# A nanobody against a YunG family protein

The starting design was a nanobody modelled with all three CDRs against a largely helical surface of a YunG family protein from Bacillales. Every structure and outcome here is an unverified prediction, computed rather than measured.

Target sequence: MNNINHEKILKALFEAWSIESSSKWTVSNPASGQCGVTAIVIQEIFGGEIVRTKISDGAWHYYNEIHHRRYDFTESQFDVAPQYEDIRSTREEAFSDTNLDQYTYLIKSFKNALGMV

Starting nanobody: QVQLVESGGGSVQPGESLRLSCQASGRGFSEMIMAWYRQAPGKQRELVARIITDDIILYGDSAWGRFTISRDNTRNTVYLQMTSLNVEDTAVYYCNGLNLSDSRGGRPGHYWGRGTQVTVSS

Predicted structure:
């Protein structure tokens, strides 16, 4: 298995997330509200599929499947992990959870956090 | 913009090695995420390897343990070293570049080479 460097990616995401990538961001919960925008950025850089599951309030939670392995980089926003159903989703569906300004910010901030030029 | 040209393809026997090169022209190579894809006859194009940074590299299942992607930013070149080749590796190999800074319309730009043929046969 060519595991993506999950810990390095997650550390870069914690550095990259801000109020500019989600209006729900806080210092104590940086992943809050970041699931759609993060799933899109991760898919664009690392490939794979965007997948989703319903959470307890009936909203959709978006995350990633890469090389047949689930990655929920924004799981830390929850006190209890969701019940993952891994339902195939699309960029368009995940984008409904974000907007162009938030997406543009995260692309740039995550690129910088990874040390890309 | 960037133009990508693959080279190094050819015919080899099973068990042999081959090194592919992809030369980029234009600006922005050093900031691009570079990848190799392949498409065998009758199959969908699949990821072979992607180099995001020098220490974040993805390999497709078919390439794992046999192929190595690397890049030389001073020569604007990405490489694919292939070893232990077998008949199932026969495909057209495509160089791909992703420029996150060229994210117009909310989707980053992909650049593709025209491909180089690799044929493995006894």
């Amino acid at each position: 298995m060519n595991n993506i460097n999950h810990e390095k990616i997650l550390k870069a995401l914690f550095e990259a997330w801000s109020i500019e990538s989600s209006s729900k961001w806080t210092v104590s919960n940086p992943a809050s509200g970041q699931c759609g925008v993060t799933a899109i950025v991760i898919q664009e850089i690392f490939g794979g599929e965007i997948v989703r599951t319903k959470i307890s309030d009936g909203a959709w939670h978006y995350y990633n499947e890469i090389h047949h392995r689930r990655y929920d980089f924004t799981e830390s926003q929850f006190d209890v992990a969701p019940q993952y159903e891994d339902i195939r989703s699309t960029r368009e569906e995940a984008f409904s959870d974000t907007n162009l300004d938030q997406y543009t910010y995260l692309i740039k901030s995550f690129k910088n956090a990874l040390g890309m030029v | 913009q960037v133009q990508l040209v693959e080279s190094g393809g050819g015919s080899v026997q099973p068990g042999e090695s081959l090194r592919l090169s992809c030369q980029a022209s234009g600006r922005g190579f050093s900031e691009m995420i570079m990848a190799w894809y392949r498409q065998a006859p009758g199959k969908q194009r699949e990821l072979v390897a992607r180099i995001i940074t020098d220490d974040i590299i993805l390999y497709g299942d078919s390439a794992w343990g046999r192929f190595t992607i690397s890049r030389d930013n001073t020569r604007n070149t990405v490489y694919l070293q292939m070893t232990s080749l077998n008949v199932e590796d026969t495909a057209v190999y495509y160089c791909n570049g992703l420029n996150l800074s060229d994210s117009r319309g909310g989707r980053p730009g992909h650049y593709w080479g025209r491909g180089t043929q690799v044929t493995v046969s006894s």

Numbering runs sequentially along each chain, not by an antibody scheme. In CDR2, the binder's Ile52, Ile56 and Leu58 gathered around target Phe46, while its Asp55 formed a salt bridge with target Lys8. CDR1 lay against the target's C-terminal Met116 and Val117, and framework Trp64 against its N-terminus. CDR3 reached from target Ile107 and Lys111 across to Glu44 and Arg91.

Each trial edited the parent, meaning the best design at that point.

## CDR3 and the helical face

Trial 1 introduced S30R+R50K+L100I. Predicted affinity was maintained, and the parent was kept. Binder Ile100 retained the leucine's contacts with target Ile45, Ile107 and Lys111 and added Met116. Binder Lys50 hydrogen-bonded to the backbone of target Ile45, while Arg30, like the serine, only grazed target Val117. The added contacts brought no net benefit.

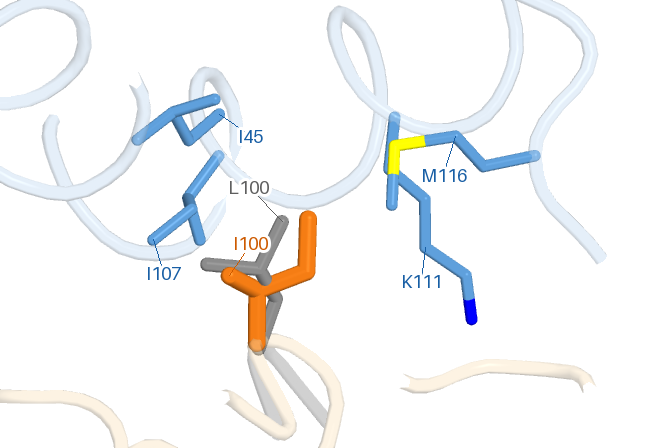
L100I beside target Ile45, Ile107, Lys111 and Met116, with the old side chain gray, the new one orange and the target's residues blue. Throughout, dashed lines are the polar contacts of just the one model drawn; only those that persist from model to model count as bonds in the text.

Predicted binding deteriorated after L100Y+R107E in trial 2. Binder Glu107 turned a like-charge approach to target Arg91 into a salt bridge, but gave up the arginine's pairing with target Glu92. Binder Tyr100 hydrogen-bonded to target Glu44 but left Ile45, and binder Ser101 lost its bond to target Lys111. The new polar contacts may not have repaid the lost ones.

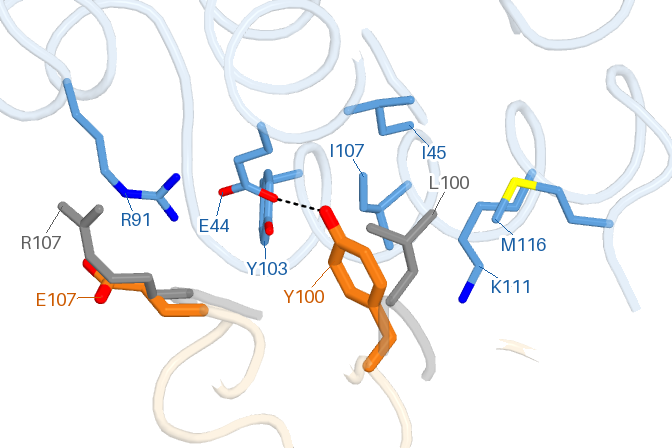
L100Y+R107E with target Glu44, Ile45, Arg91, Ile107 and Lys111.

## CDR2 and its flanks

When T53Q+I56Y entered the parent in trial 3, predicted binding declined sharply, and the complex could not be placed reliably. Binder Ile56 had rested on target Lys8 and Phe46, with Thr53 at the edge of contact. Both replacements were larger, so crowding is a plausible cause.

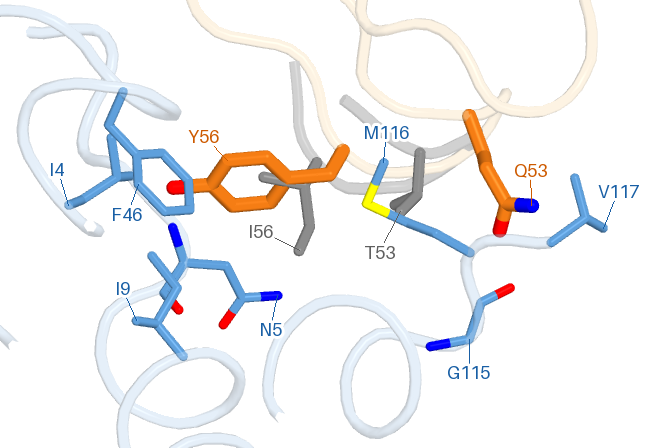
I56Y+T53Q laid onto the parent's pose, near target Ile9, Phe46 and Met116.

Trial 4 combined S30Y+Y59T+G106A. Predicted affinity worsened. Binder Tyr30 gained packing on target Val117, and Ala106 on target Phe95 and Tyr103. However, backbone hydrogen bonds disappeared between binder position 59 and target Asn2, and between position 106 and target Tyr103. Extra packing did not make up for whatever the combination disturbed.

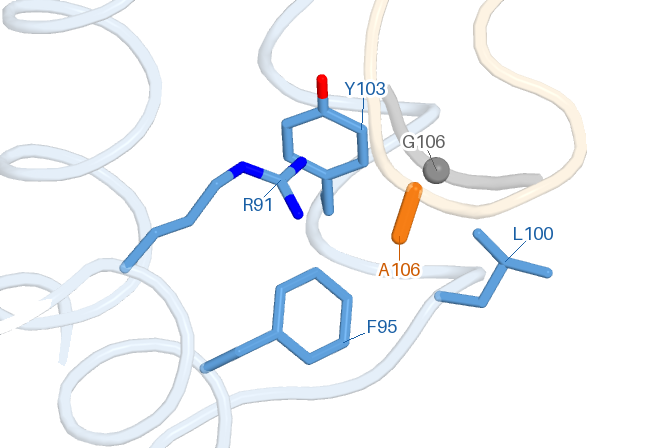
G106A among target Arg91, Phe95, Leu100 and Tyr103.

Modelled binding deteriorated greatly after I33V+R50V+L58H in trial 5, leaving no dependable pose. Binder Leu58 had covered target Ile4 and Phe46, a greasy surface probably less suited to histidine. The other edits shortened binder side chains beside target Ile45, so the cause could not be isolated.

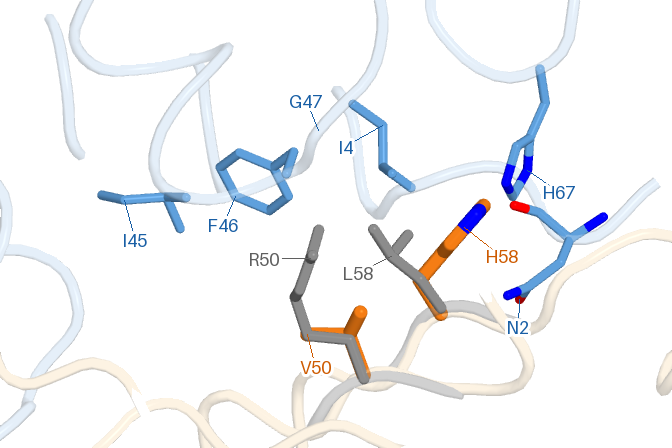
L58H+R50V superimposed on the parent's pose, near target Ile4, Ile45, Phe46 and His67.

## CDR1, CDR3 and the C-terminal helix

When E31D+I33V was introduced in trial 6, predicted binding improved, and this became the parent. Binder Glu31 had lain on target Val117; Asp31 instead packed against target Lys111 and formed a salt bridge with it. Binder Val33 drew back from target Ile45 and Met116, and Ser101 lost its bond to Lys111. The new charge pair seems the likeliest benefit, and I33V alone evidently could not explain trial 5.

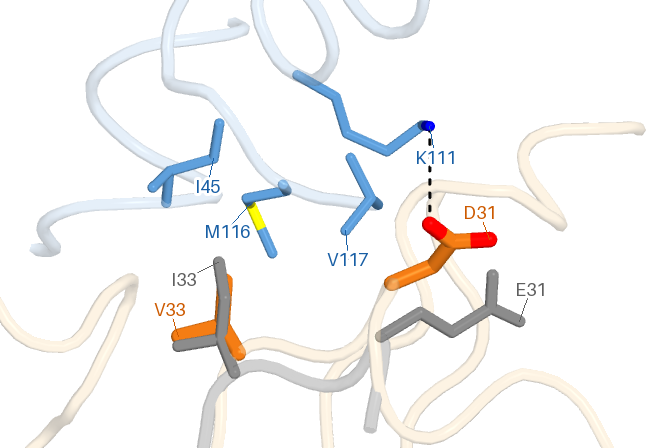
E31D+I33V with target Ile45, Lys111, Met116 and Val117.

Trial 7 brought in D31W+L98Q+G106N. Predicted affinity worsened greatly, and no convincing pose emerged. Tryptophan removed the binder's charge facing target Lys111, glutamine put a polar group near target Ile45, and asparagine replaced a glycine whose backbone had bonded to target Arg91. Any of these could have contributed.

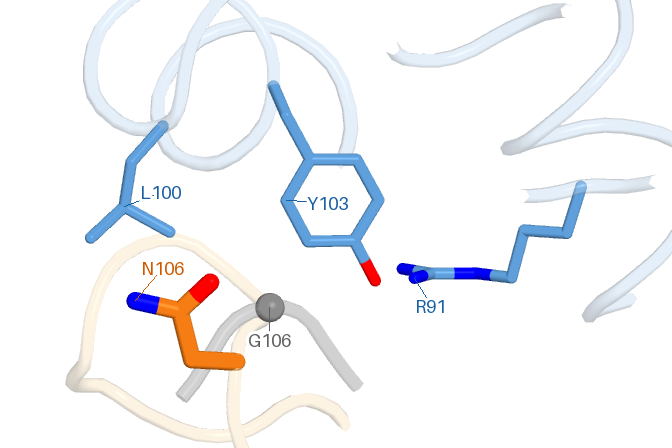
G106N laid onto the parent's pose, beside target Arg91, Leu100 and Tyr103.

Predicted binding improved after D31E+D102L+G106E in trial 8, and these edits were carried forward. The restored binder Glu31 kept the bridge to target Lys111 and also reached Val117, suggesting that either acid could serve. Binder Leu102 packed on target Ile107, where the aspartate had made no lasting contact, although binder Leu100 and Pro108 withdrew from it. Binder Glu106 gave up the backbone bond to target Arg91, while binder Arg104 paired with target Asp101.

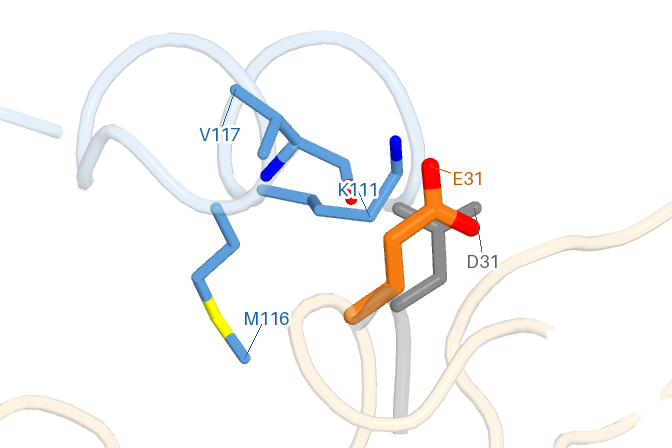
D31E beside target Lys111, Met116 and Val117.

## The hydrophobic patch and its rim

When S30R+I56L+R104Y was introduced in trial 9, predicted binding improved, making this the next parent. Binder Leu56 kept target Lys8, Ile9 and Phe46 and added Asn5 and Leu114, perhaps because leucine branches farther from the backbone. Binder Tyr104 replaced the salt bridge to target Asp101 with a hydrogen bond and packed across target Leu100, Asp101 and Thr104. Binder Arg30 traded a bond to the backbone of target Val117 for packing on it. No single edit could be credited.

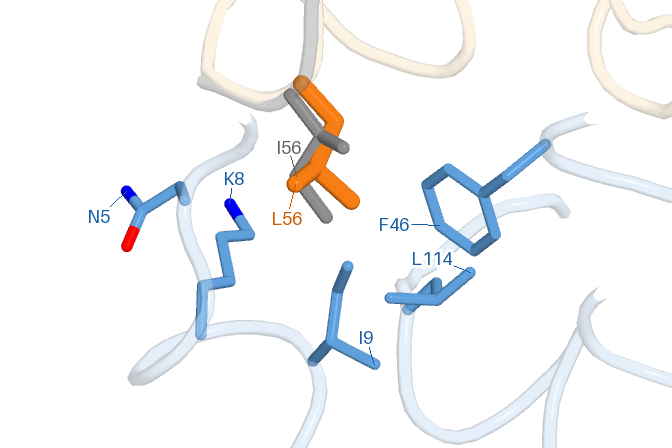
I56L among target Asn5, Lys8, Ile9, Phe46 and Leu114.

Trial 10 tested M32Y+Y59W. Predicted affinity was essentially unchanged, so the parent stayed. Binder Trp59 made backbone hydrogen bonds with target Asn3 and His67, but binder Trp64 lost target Asn2 and Glu31 lost target Val117. Binder Tyr32 only brushed target Met116, as methionine had. Both peripheral positions apparently had room for large aromatics.

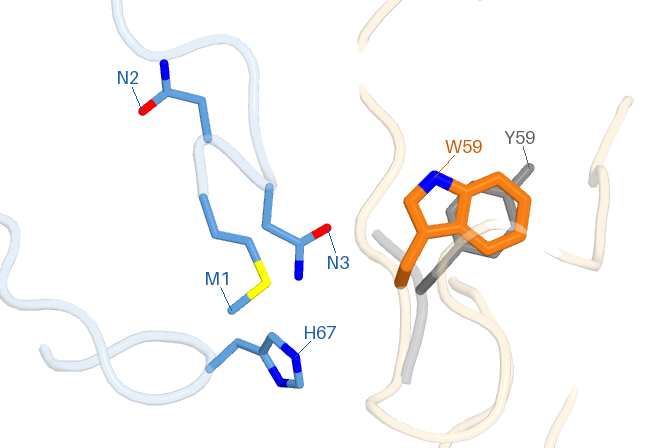
Y59W near target Met1, Asn2, Asn3 and His67.

Predicted binding deteriorated markedly after V33G+I57F+E106G in trial 11. None of these binder positions made more than glancing contact, before or after. Elsewhere, binder Arg50 lost its bond to the backbone of target Phe46, Glu31 its packing on target Lys111, and Tyr104 its packing on target Leu100. The glycines may have loosened the loops, but the direct contacts do not explain the drop.

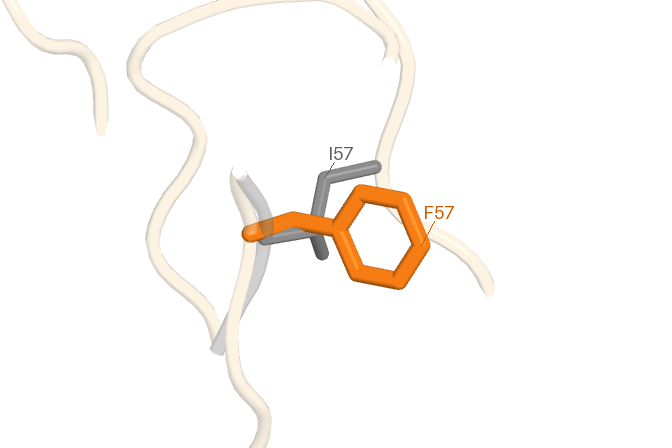
I57F, with no target residue close enough to be drawn.

When R30Y+L58R+R107Q was introduced in trial 12, modelled binding declined steeply, with no trustworthy pose. Binder Leu58 had packed on target Ile4, Phe46 and His67; as with histidine earlier, a polar replacement probably suited that surface poorly. Glutamine also removed the charge through which binder Arg107 now paired with target Glu44.

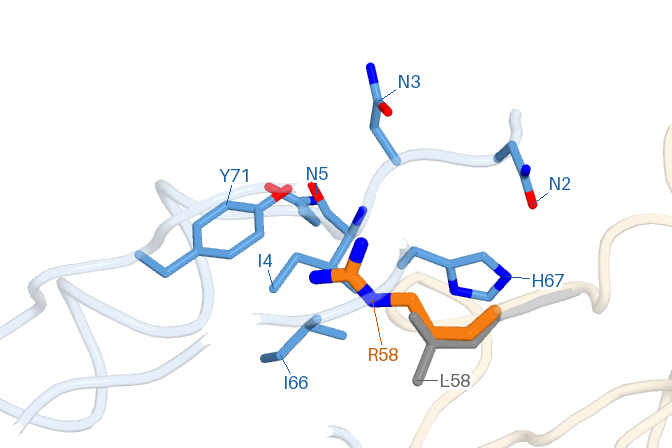
L58R superimposed on the parent's pose, near target Ile4, Asn5, Ile66 and His67.

## The CDR1 edge and the loop tips

Trial 13 made R30S+Y104P. Predicted affinity worsened greatly. Binder Ser30 recovered its bond to the backbone of target Val117, but Pro104 lost all the tyrosine's contacts with target Leu100, Asp101 and Thr104. Since serine had served in earlier parents, the proline, which also constrains the backbone, was the likelier cause.

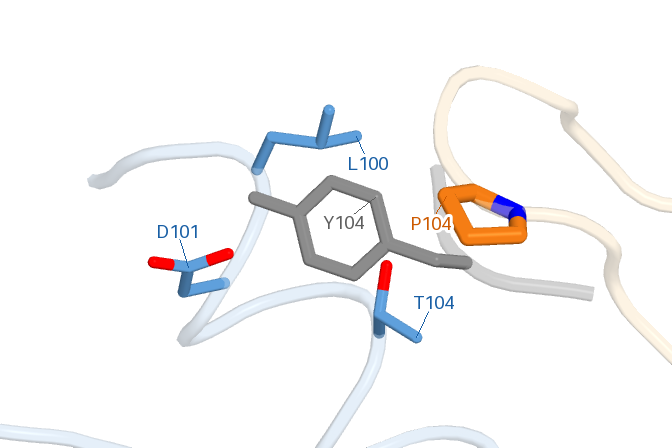
Y104P opposite target Leu100, Asp101 and Thr104.

Predicted binding deteriorated sharply after R30H+V33I+Y59P in trial 14. Binder Ile33 regained packing on target Ile45 and Met116, but His30 scarcely reached target Val117 and Pro59 left the target's N-terminus. Binder Arg50 lost its bond to target Phe46, and Asp55 its packing on target Lys8. Proline may have distorted the strand following CDR2.

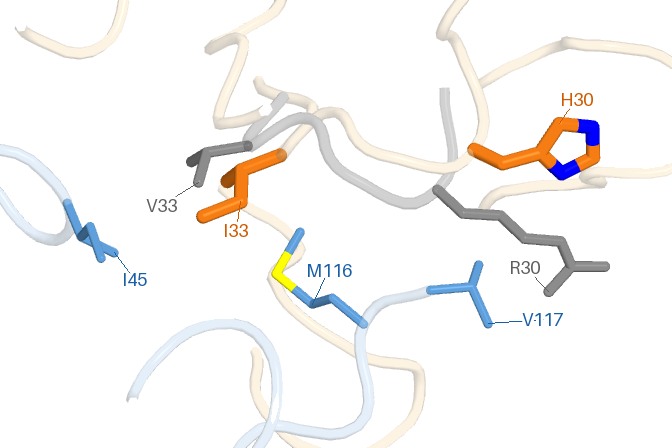
V33I+R30H beside target Ile45, Met116 and Val117.

When I52V+L56Y+P108D was introduced in trial 15, predicted binding fell a long way. Binder Val52 kept the isoleucine's partners, and Tyr56 kept all but target Asn5, though this was another large drop involving that tyrosine. Binder Asp108 abandoned the proline's packing on target Glu44 and Ile107, possibly repelled by the glutamate. Binder Leu102 also lost target Ile107.

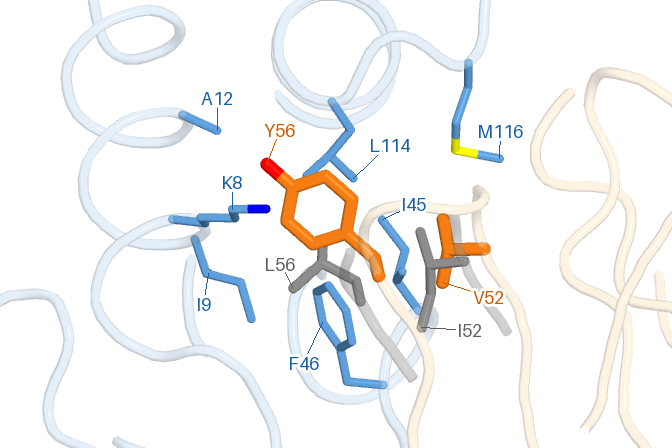
L56Y+I52V among target Lys8, Ile9, Ile45, Phe46, Leu114 and Met116.

Trial 16 introduced R30L+M32Y+G105L. Predicted affinity worsened greatly. Binder Leu30 left target Val117, Leu105 lost the glycine's backbone bond to target Thr104, and binder Glu31 lost its bridge to target Lys111. Fresh CDR3 contacts did not compensate. Binder Tyr32 still only grazed target Met116 and had been tolerated in trial 10, which points toward the leucines.

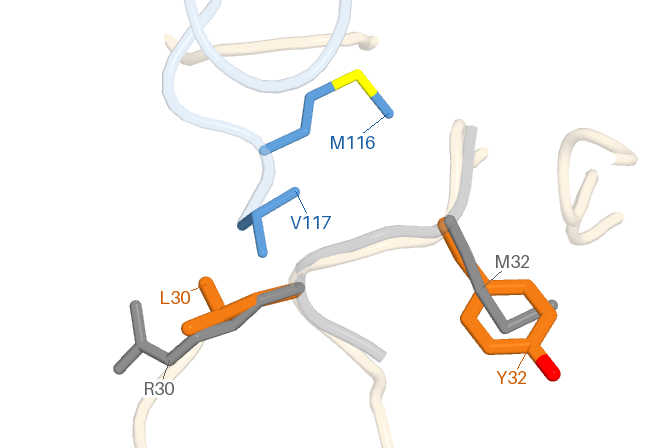
R30L+M32Y beside target Met116 and Val117.

## The whole interface

The best design came from trial 9 and carried S30R+I33V+I56L+D102L+R104Y+G106E relative to the start. Its predicted binding was far better than the starting design's, and its interface was modelled with confidence.

Final nanobody: QVQLVESGGGSVQPGESLRLSCQASGRGFREMVMAWYRQAPGKQRELVARIITDDLILYGDSAWGRFTISRDNTRNTVYLQMTSLNVEDTAVYYCNGLNLSLSYGERPGHYWGRGTQVTVSS

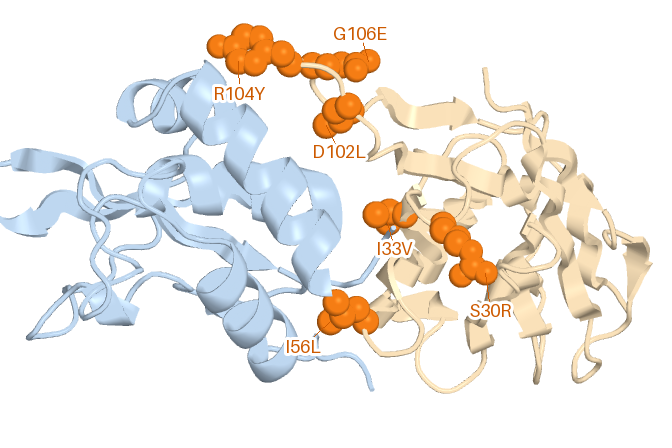
The final complex, with the target pale blue, the binder pale orange and side chains that differ from the start as orange spheres.

The predictions favor aliphatic side chains at binder positions 52, 56 and 58, covering target Phe46 and its neighbors, and leucines at 100 and 102 against target Ile45 and Ile107, respectively. Around that core, they favor acids at binder 31 and 55 for target Lys111 and Lys8, and arginines at 30, 50 and 107 for target Val117, the Phe46 backbone and Glu44. In CDR3, they favor Tyr104 facing target Asp101, Gly105 bonding to target Thr104, and Pro108 on target Glu44 and Ile107.

Because edits came in groups, the cautions are inferences. The predictions argue against tyrosine at binder 56, polar residues at 58, proline at 59 or 104, glycine at 33, bulk at 105 and loss of the acid at 31.